# Side-chain swaps in a nanobody modelled against an ArnR1-like winged helix-turn-helix protein

The starting design was a 123-residue nanobody that sat against a largely helical face of its target, an ArnR1-like winged helix-turn-helix domain-containing protein from Sulfolobales. All structures and binding effects described here were predicted by computation, and none should be taken as an experimental result.

Target: MVKCSIEILNAILVAVYDATNGSLSAHVPLEAILRRFPGHLRGDVRRCVKELIKRGLLTLHPTRGSTTYQLTQRGLECATRLIKGEISSIEECY

Starting design: QVQLQESGGGLVQAGGSLRLSCTTSGLTVGIMVISWFRQAPGEEREFVGAIKLFIDRTDYADSVKGRFTISRDNAKNTFYLQMNSLKTEDTAVYYCAAGSSYKVRRQSSYDYWGQGTQVTVSS

Co-folded model of the target and the binder:
């Protein structure tokens, strides 16, 4: 399968920030993330959200019947810097 | 291939309103920002405003804040610049642009540009 581009990872992190309203205590189901993308990109989003967990920018929050996603402290800091234009890519967050 | 096409320019009296459209095709996920710039004769291109995709936040140059509004229609793949309370100093060629950086005020943040549409504000 196709590897996750840095561009999709940037977009997913920003989308999670928006879906959680920048809250570390909020957690959202995958559908909330997917709704922020056009339909033809949603397969890529499903596939690539796990890479942000591997990179320590998101964490899983299991619930009954579904998996939810939550910003880590590093993820919040990274997304905030990206949105402010202080960095151009999540690659600058490690 | 990312393509941008502006439309809606024309002649308008000072105090009037005009809505520009930027019809897009081929936007990739790497495109994080759609923006408007303008250029008067003999001047540098000047930032007007931008919308940050995926979070739908907008930023505007101080000279247009409160008068201009960016919006979008996802079904039509179109972004709009609504220009109200127009002044003669708003006369320029208006460009839409697409880029991959949230440093929205820099021309170098944008890899794709439309051909421009003329807006002329008469007194």
């Amino acid at each position: 399968m196709v590897k996750c581009s840095i561009e999709i990872l940037n977009a997913i992190l920003v989308a999670v920030y928006d879906a959680t309203n920048g809250s570390l205590s909020a957690h959202v189901p995958l559908e909330a993330i997917l709704r922020r993308f056009p339909g033809h990109l949603r397969g890529d989003v499903r596939r690539c959200v796990k890479e942000l967990i591997k990179r320590g920018l998101l964490t899983l929050h299991p619930t009954r019947g579904s998996t939810t996603y939550q910003l880590t402290q590093r993820g919040l800091e990274c997304a905030t810097r990206l949105i402010k234009g202080e960095i151009s890519s999540i690659e600058e967050c490690y | 291939q990312v393509q941008l096409q502006e439309s809606g320019g024309g002649l308008v009296q000072a105090g009037g309103s005009l809505r520009l459209s930027c019809t897009t095709s081929g936007l990739t996920v790497g495109i994080m920002v759609i923006s408007w710039f303008r250029q008067a004769p003999g001047e540098e291109r000047e930032f007007v405003g931008a919308i940050k995709l995926f979070i739908d936040r907008t930023d505007y140059a101080d000279s247009v804040k409160g008068r201009f509004t960016i919006s979008r229609d996802n079904a039509k793949n179109t972004f709009y610049l609504q220009m109200n309370s127009l002044k003669t100093e708003d006369t320029a060629v208006y460009y839409c642009a697409a880029g991959s950086s949230y440093k929205v005020r820099r021309q170098s943040s944008y890899d794709y540009w439309g051909q421009g549409t003329q807006v002329t504000v008469s007194s």

Residues are numbered sequentially along each chain, without an antibody numbering scheme. In the binder's CDR1, Val29 lay against target Glu7, Ile8 and Leu41. In CDR2, Lys52 hydrogen-bonded to the backbone of target Ile83, Phe54 rested on Ala11 and Phe37, and Ile55 met Val14, Asp18 and Ile83. In CDR3, Tyr102 covered target Val14, Leu82 and Ile83, while Lys103 leaned on Gly85. Each trial modified the best design so far, termed the incumbent, and was compared with it.

## 1. Position 52

Introduced into the incumbent, the swap of lysine 52 to glycine severely impaired predicted binding. Lys52 had donated a hydrogen bond to the backbone of target Ile83, and the variant could not be placed reliably. Glycine both removes that donor and makes a loop more flexible, either of which could account for the loss.

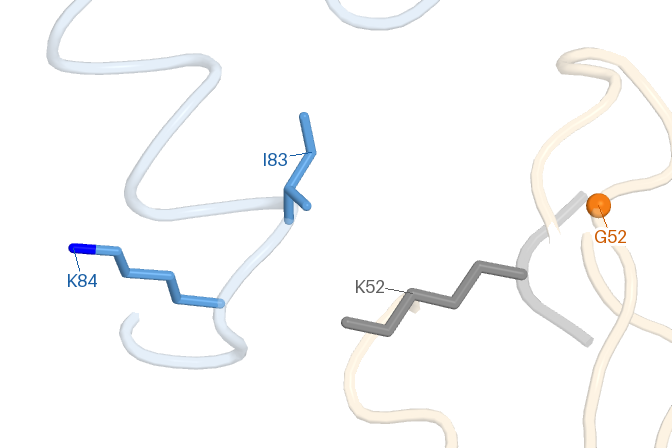
Lysine 52 to glycine beside target Ile83 and Lys84, with the old side chain in gray, the new in orange and target residues in blue. These views use one predicted model apiece and draw its polar contacts as dashes; only those that persist from model to model count as bonds in the text.

## 2. Position 30

The glycine 30 to glutamate variant was predicted to bind less strongly than the incumbent. Gly30 had only grazed target Glu7, whereas Glu30 pressed against it, and binder Ile55 additionally reached target Tyr17. The extra contact brought two negative charges together, which probably outweighed any benefit.

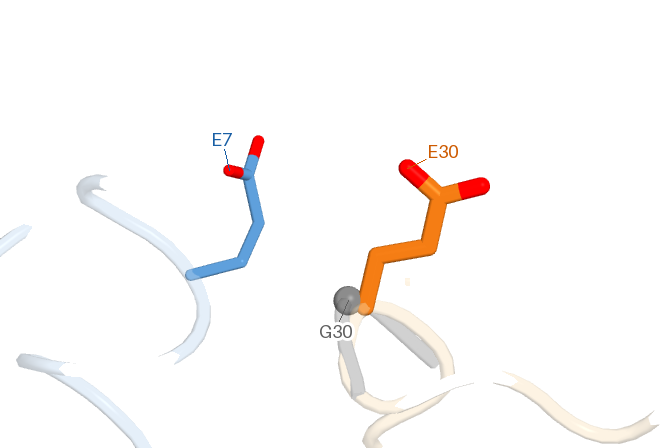
Glycine 30 to glutamate, with target Glu7.

## 3. Positions 29 and 102

The binder was modified by swapping valine 29 to isoleucine and tyrosine 102 to arginine, and its predicted affinity fell sharply. No dependable pose remained. Arginine would put a charge on the nonpolar target patch of Val14, Leu82 and Ile83, and isoleucine would add bulk near target Ile8 and Leu41, but their effects could not be separated.

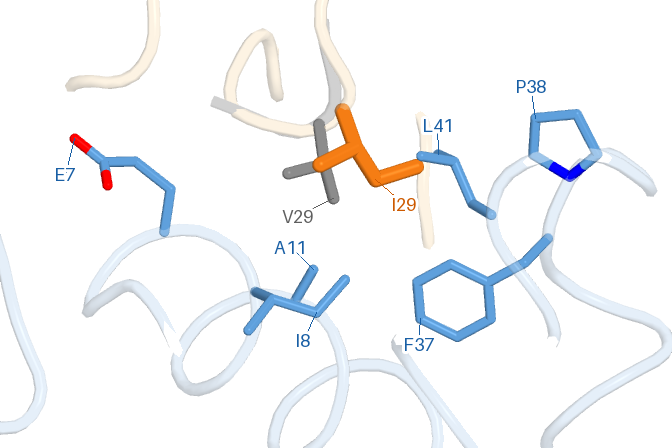
Valine 29 to isoleucine, overlaid on the earlier pose, with target Glu7, Ile8, Phe37 and Leu41.

## 4. Position 29

With valine 29 swapped to leucine, the modelled interaction was undermined. Leu29 retained target Ile8 and Leu41 and reached Phe37, but gave up Glu7. Since both side chains are hydrophobic, the site appeared sensitive to size or shape.

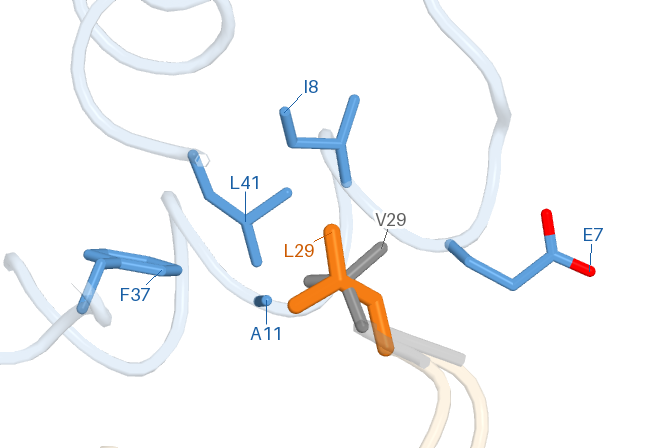
Valine 29 to leucine among target Glu7, Ile8, Phe37 and Leu41.

## 5. Positions 55 and 103

Swapping isoleucine 55 to valine and lysine 103 to arginine tightened the binder's predicted grip, and the variant became the incumbent. Val55 kept the contacts with target Val14, Asp18 and Ile83. Where Lys103 had simply rested on target Gly85, Arg103 hydrogen-bonded to its backbone. Arginine's guanidinium group suits exposed loop carbonyls, although neither swap was tested alone.

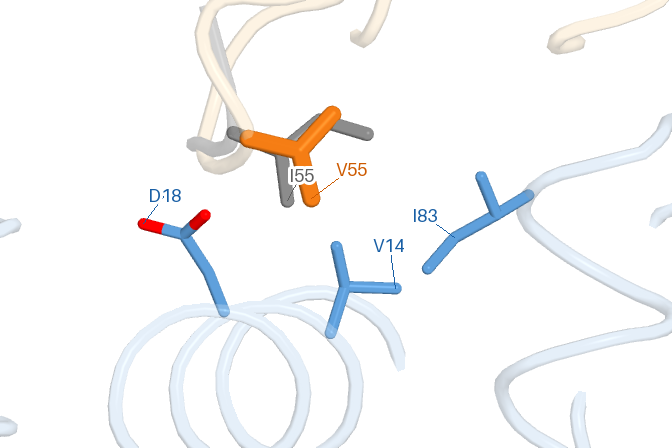
Isoleucine 55 to valine, with target Val14, Asp18 and Ile83.

## 6. Position 102

Placed in the incumbent, the tyrosine 102 to leucine swap greatly impaired computed binding. The model no longer settled on a pose. Leucine is hydrophobic but shorter than tyrosine, with neither ring nor hydroxyl, so nonpolar character alone seemed insufficient over target Val14, Leu82 and Ile83.

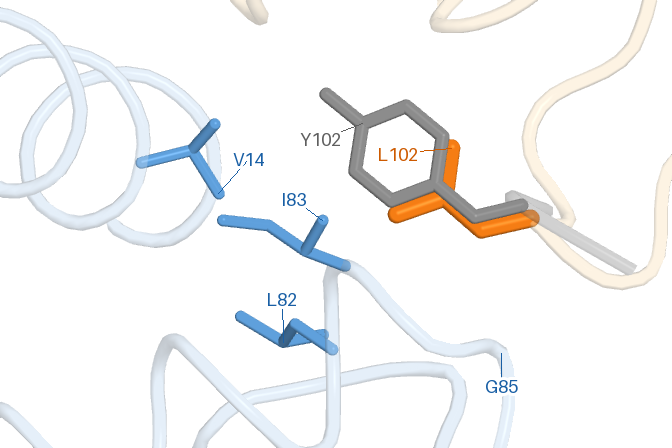
Tyrosine 102 to leucine, overlaid on the earlier pose, with target Val14, Leu82 and Ile83.

## 7. Position 57

The arginine 57 to isoleucine variant was predicted to bind more strongly than the incumbent, and replaced it. Arg57 had skimmed target Tyr17 and Ile83, while Ile57 brushed only Ile83. Removing a flexible, charged side chain from the edge of a nonpolar patch may have helped, but such faint contacts explained little.

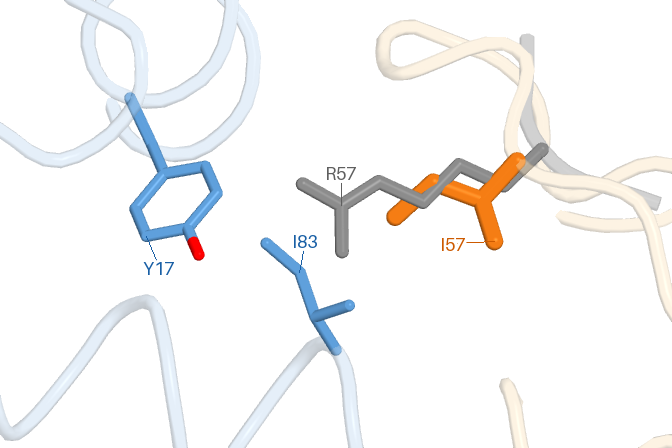
Arginine 57 to isoleucine near target Tyr17 and Ile83.

## 8. Positions 52 and 102

The swaps of lysine 52 to arginine and tyrosine 102 to histidine were made together, and predicted affinity dropped steeply. The binder's placement became uncertain. Arginine keeps the charge but alters the geometry of the group that bonded to the target's Ile83 backbone, while histidine offers the nonpolar patch a smaller, more polar ring. Either could have been responsible.

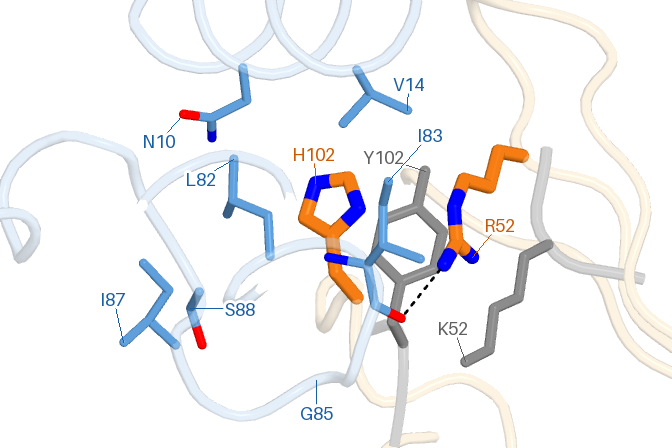
Tyrosine 102 to histidine and lysine 52 to arginine, with target Val14, Leu82, Ile83 and Gly85.

## 9. Position 54

Owing to the swap of phenylalanine 54 to methionine, the modelled interaction was reinforced, and this variant became the incumbent. Phe54 had by then been touching target Ala11, Val14 and Phe37. Met54 exchanged Ala11 for Ala15, and binder Met32 came to rest on target Val14. A flexible hydrophobic chain probably followed this helical surface better than a rigid ring.

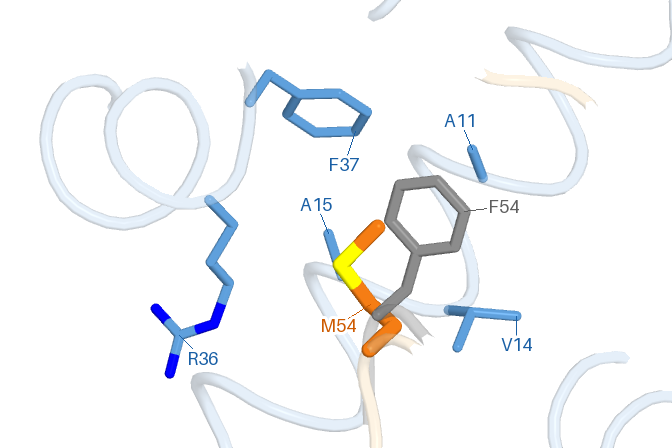
Phenylalanine 54 to methionine among target Ala11, Val14, Ala15 and Phe37.

## 10. Positions 29 and 57

The binder was altered by swapping valine 29 to isoleucine and isoleucine 57 to leucine, and its predicted hold loosened considerably. Val29 now lay against target Ile8, Phe37 and Leu41, and Ile29 lost Phe37. Leu57, like Ile57, only grazed target Ile83. The result was consistent with a poor fit for larger residues at position 29, though Leu57 may have contributed.

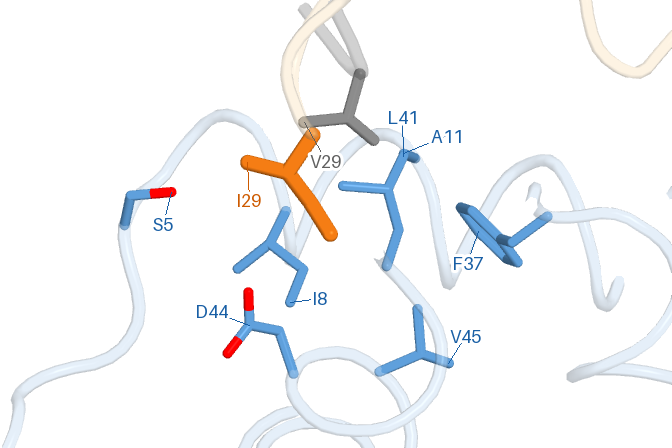
Valine 29 to isoleucine, with target Ile8, Phe37 and Leu41.

## 11. Positions 101 and 102

Applied to the incumbent, serine 101 to aspartate and tyrosine 102 to threonine together weakened predicted binding severely. No reliable pose emerged. Threonine is probably too short to span the target patch that tyrosine had covered, and aspartate added a charge where Ser101 had lightly touched target Ser88. Their separate effects remained unknown.

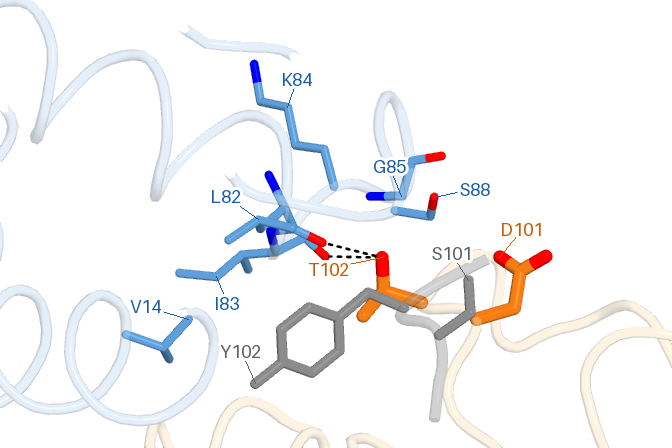
Tyrosine 102 to threonine and serine 101 to aspartate, with target Val14, Leu82, Ile83 and Ser88.

## 12. Position 104

The valine 104 to isoleucine variant was predicted to bind about as strongly as the incumbent, which was retained. Neither side chain engaged the target consistently. Binder Met32 lost its contact with target Val14, and binder Val55 its contact with Ile83, at no evident cost.

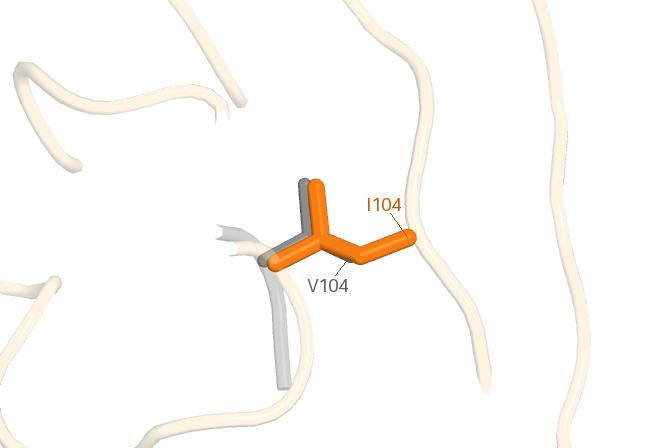
Valine 104 to isoleucine, with no target residue near enough to be drawn.

## 13. Positions 32 and 103

When methionine 32 was swapped to histidine and arginine 103 to glutamate, computed affinity fell markedly. The variant lacked a trustworthy pose. Arg103 had been hydrogen-bonding to the backbone of target Gly85 and Glu86, whereas glutamate cannot normally donate such bonds and might be repelled by Glu86. Histidine also brought polarity to the position that had met target Val14, so the cause was not isolated.

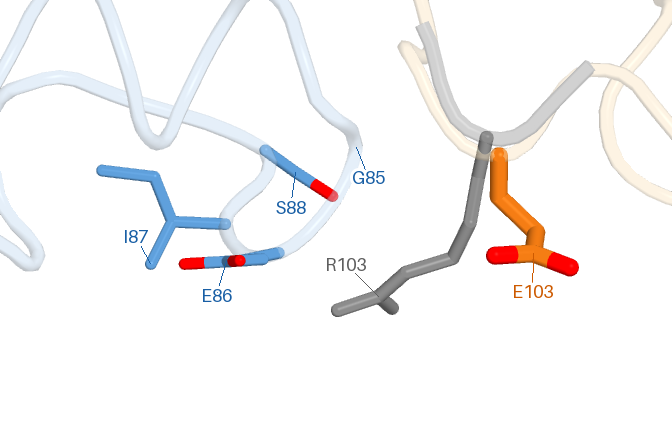
Arginine 103 to glutamate, overlaid on the earlier pose, with target Gly85, Glu86, Ile87 and Ser88.

## 14. Positions 104 and 109

Through the swaps of valine 104 to isoleucine and serine 109 to asparagine, the predicted interaction was strengthened, giving a new incumbent. Neither position touched the target consistently before or after, and binder Met32 again left target Val14, so the contacts offered no explanation. Because Ile104 alone had been neutral, Asn109 or the combination was implicated, perhaps through the conformation of CDR3.

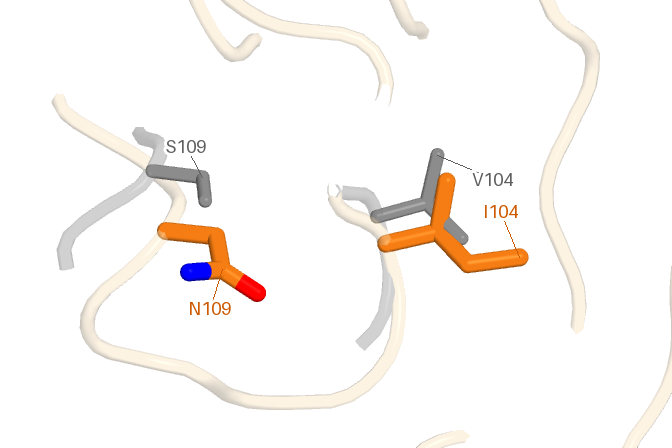
Valine 104 to isoleucine and serine 109 to asparagine, with no target residue within drawing range.

## 15. Position 102

The binder was altered by swapping tyrosine 102 to phenylalanine, which greatly loosened its modelled grip. Although only a hydroxyl had been removed, the pose became unreliable. Tyr102 had shown packing against target Val14, Leu82 and Ile83 but no hydrogen bond to the target, so the contacts did not reveal why the hydroxyl mattered.

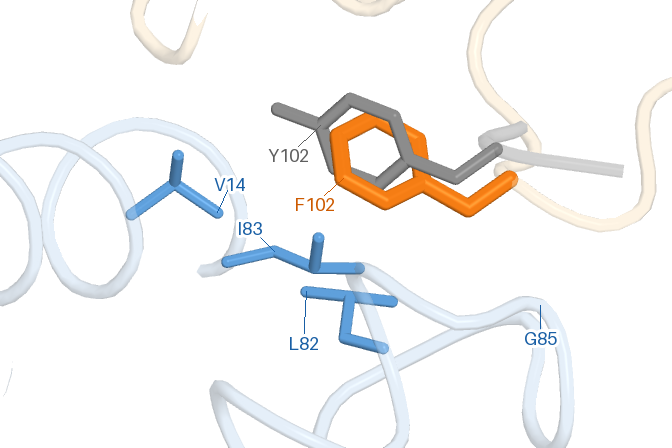
Tyrosine 102 to phenylalanine, with target Val14, Leu82, Ile83 and Gly85.

## 16. Positions 101 and 102

Introduced together, serine 101 to glutamine and tyrosine 102 to tryptophan badly impaired predicted binding. Again the binder could not be positioned with confidence. Tryptophan is bulkier than tyrosine and lacks its hydroxyl, so it may have fitted the nonpolar target patch poorly, though the longer glutamine near target Ser88 could also have interfered.

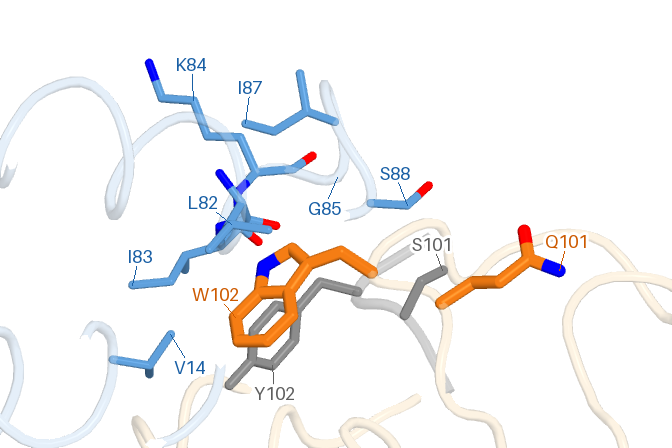
Tyrosine 102 to tryptophan and serine 101 to glutamine, overlaid on the earlier pose, with target Val14, Leu82, Ile83 and Ser88.

## The final design and the target's preferences

The best design overall came from trial 14 and carried Met54, Val55, Ile57, Arg103, Ile104 and Asn109. It was predicted to bind far more strongly than the starting design, through a confidently modelled interface.

Final design: QVQLQESGGGLVQAGGSLRLSCTTSGLTVGIMVISWFRQAPGEEREFVGAIKLMVDITDYADSVKGRFTISRDNAKNTFYLQMNSLKTEDTAVYYCAAGSSYRIRRQSNYDYWGQGTQVTVSS

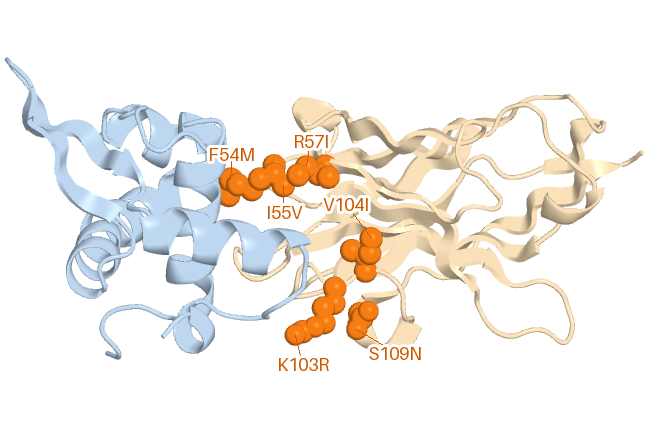
The whole final complex, with the target in pale blue, the binder in pale orange and side chains differing from the start as orange spheres.

The predictions favored hydrophobic side chains of particular shapes on the target's helices. Binder position 102 called for tyrosine over target Val14, Leu82 and Ile83, and every variant lacking it fared far worse. Compact valine was preferred at position 29, against target Glu7, Ile8, Phe37 and Leu41, and flexible methionine at position 54, against Val14, Ala15, Arg36 and Phe37. Valine at 55 and isoleucine at 57 suited the margin around target Ile83.

Toward the end of the Ile83 helix and the loop beyond, the models favored positively charged hydrogen-bond donors. Binder Lys52 engaged the backbone of target Ile83, and binder Arg103 bonded to the backbone of Gly85 and Glu86 and to Ser88. The predictions argued against replacing Tyr102, removing the Lys52 side chain, enlarging Val29 or placing an acidic residue opposite target Glu7. Less certainly, they also disfavored one at position 103, near target Glu86.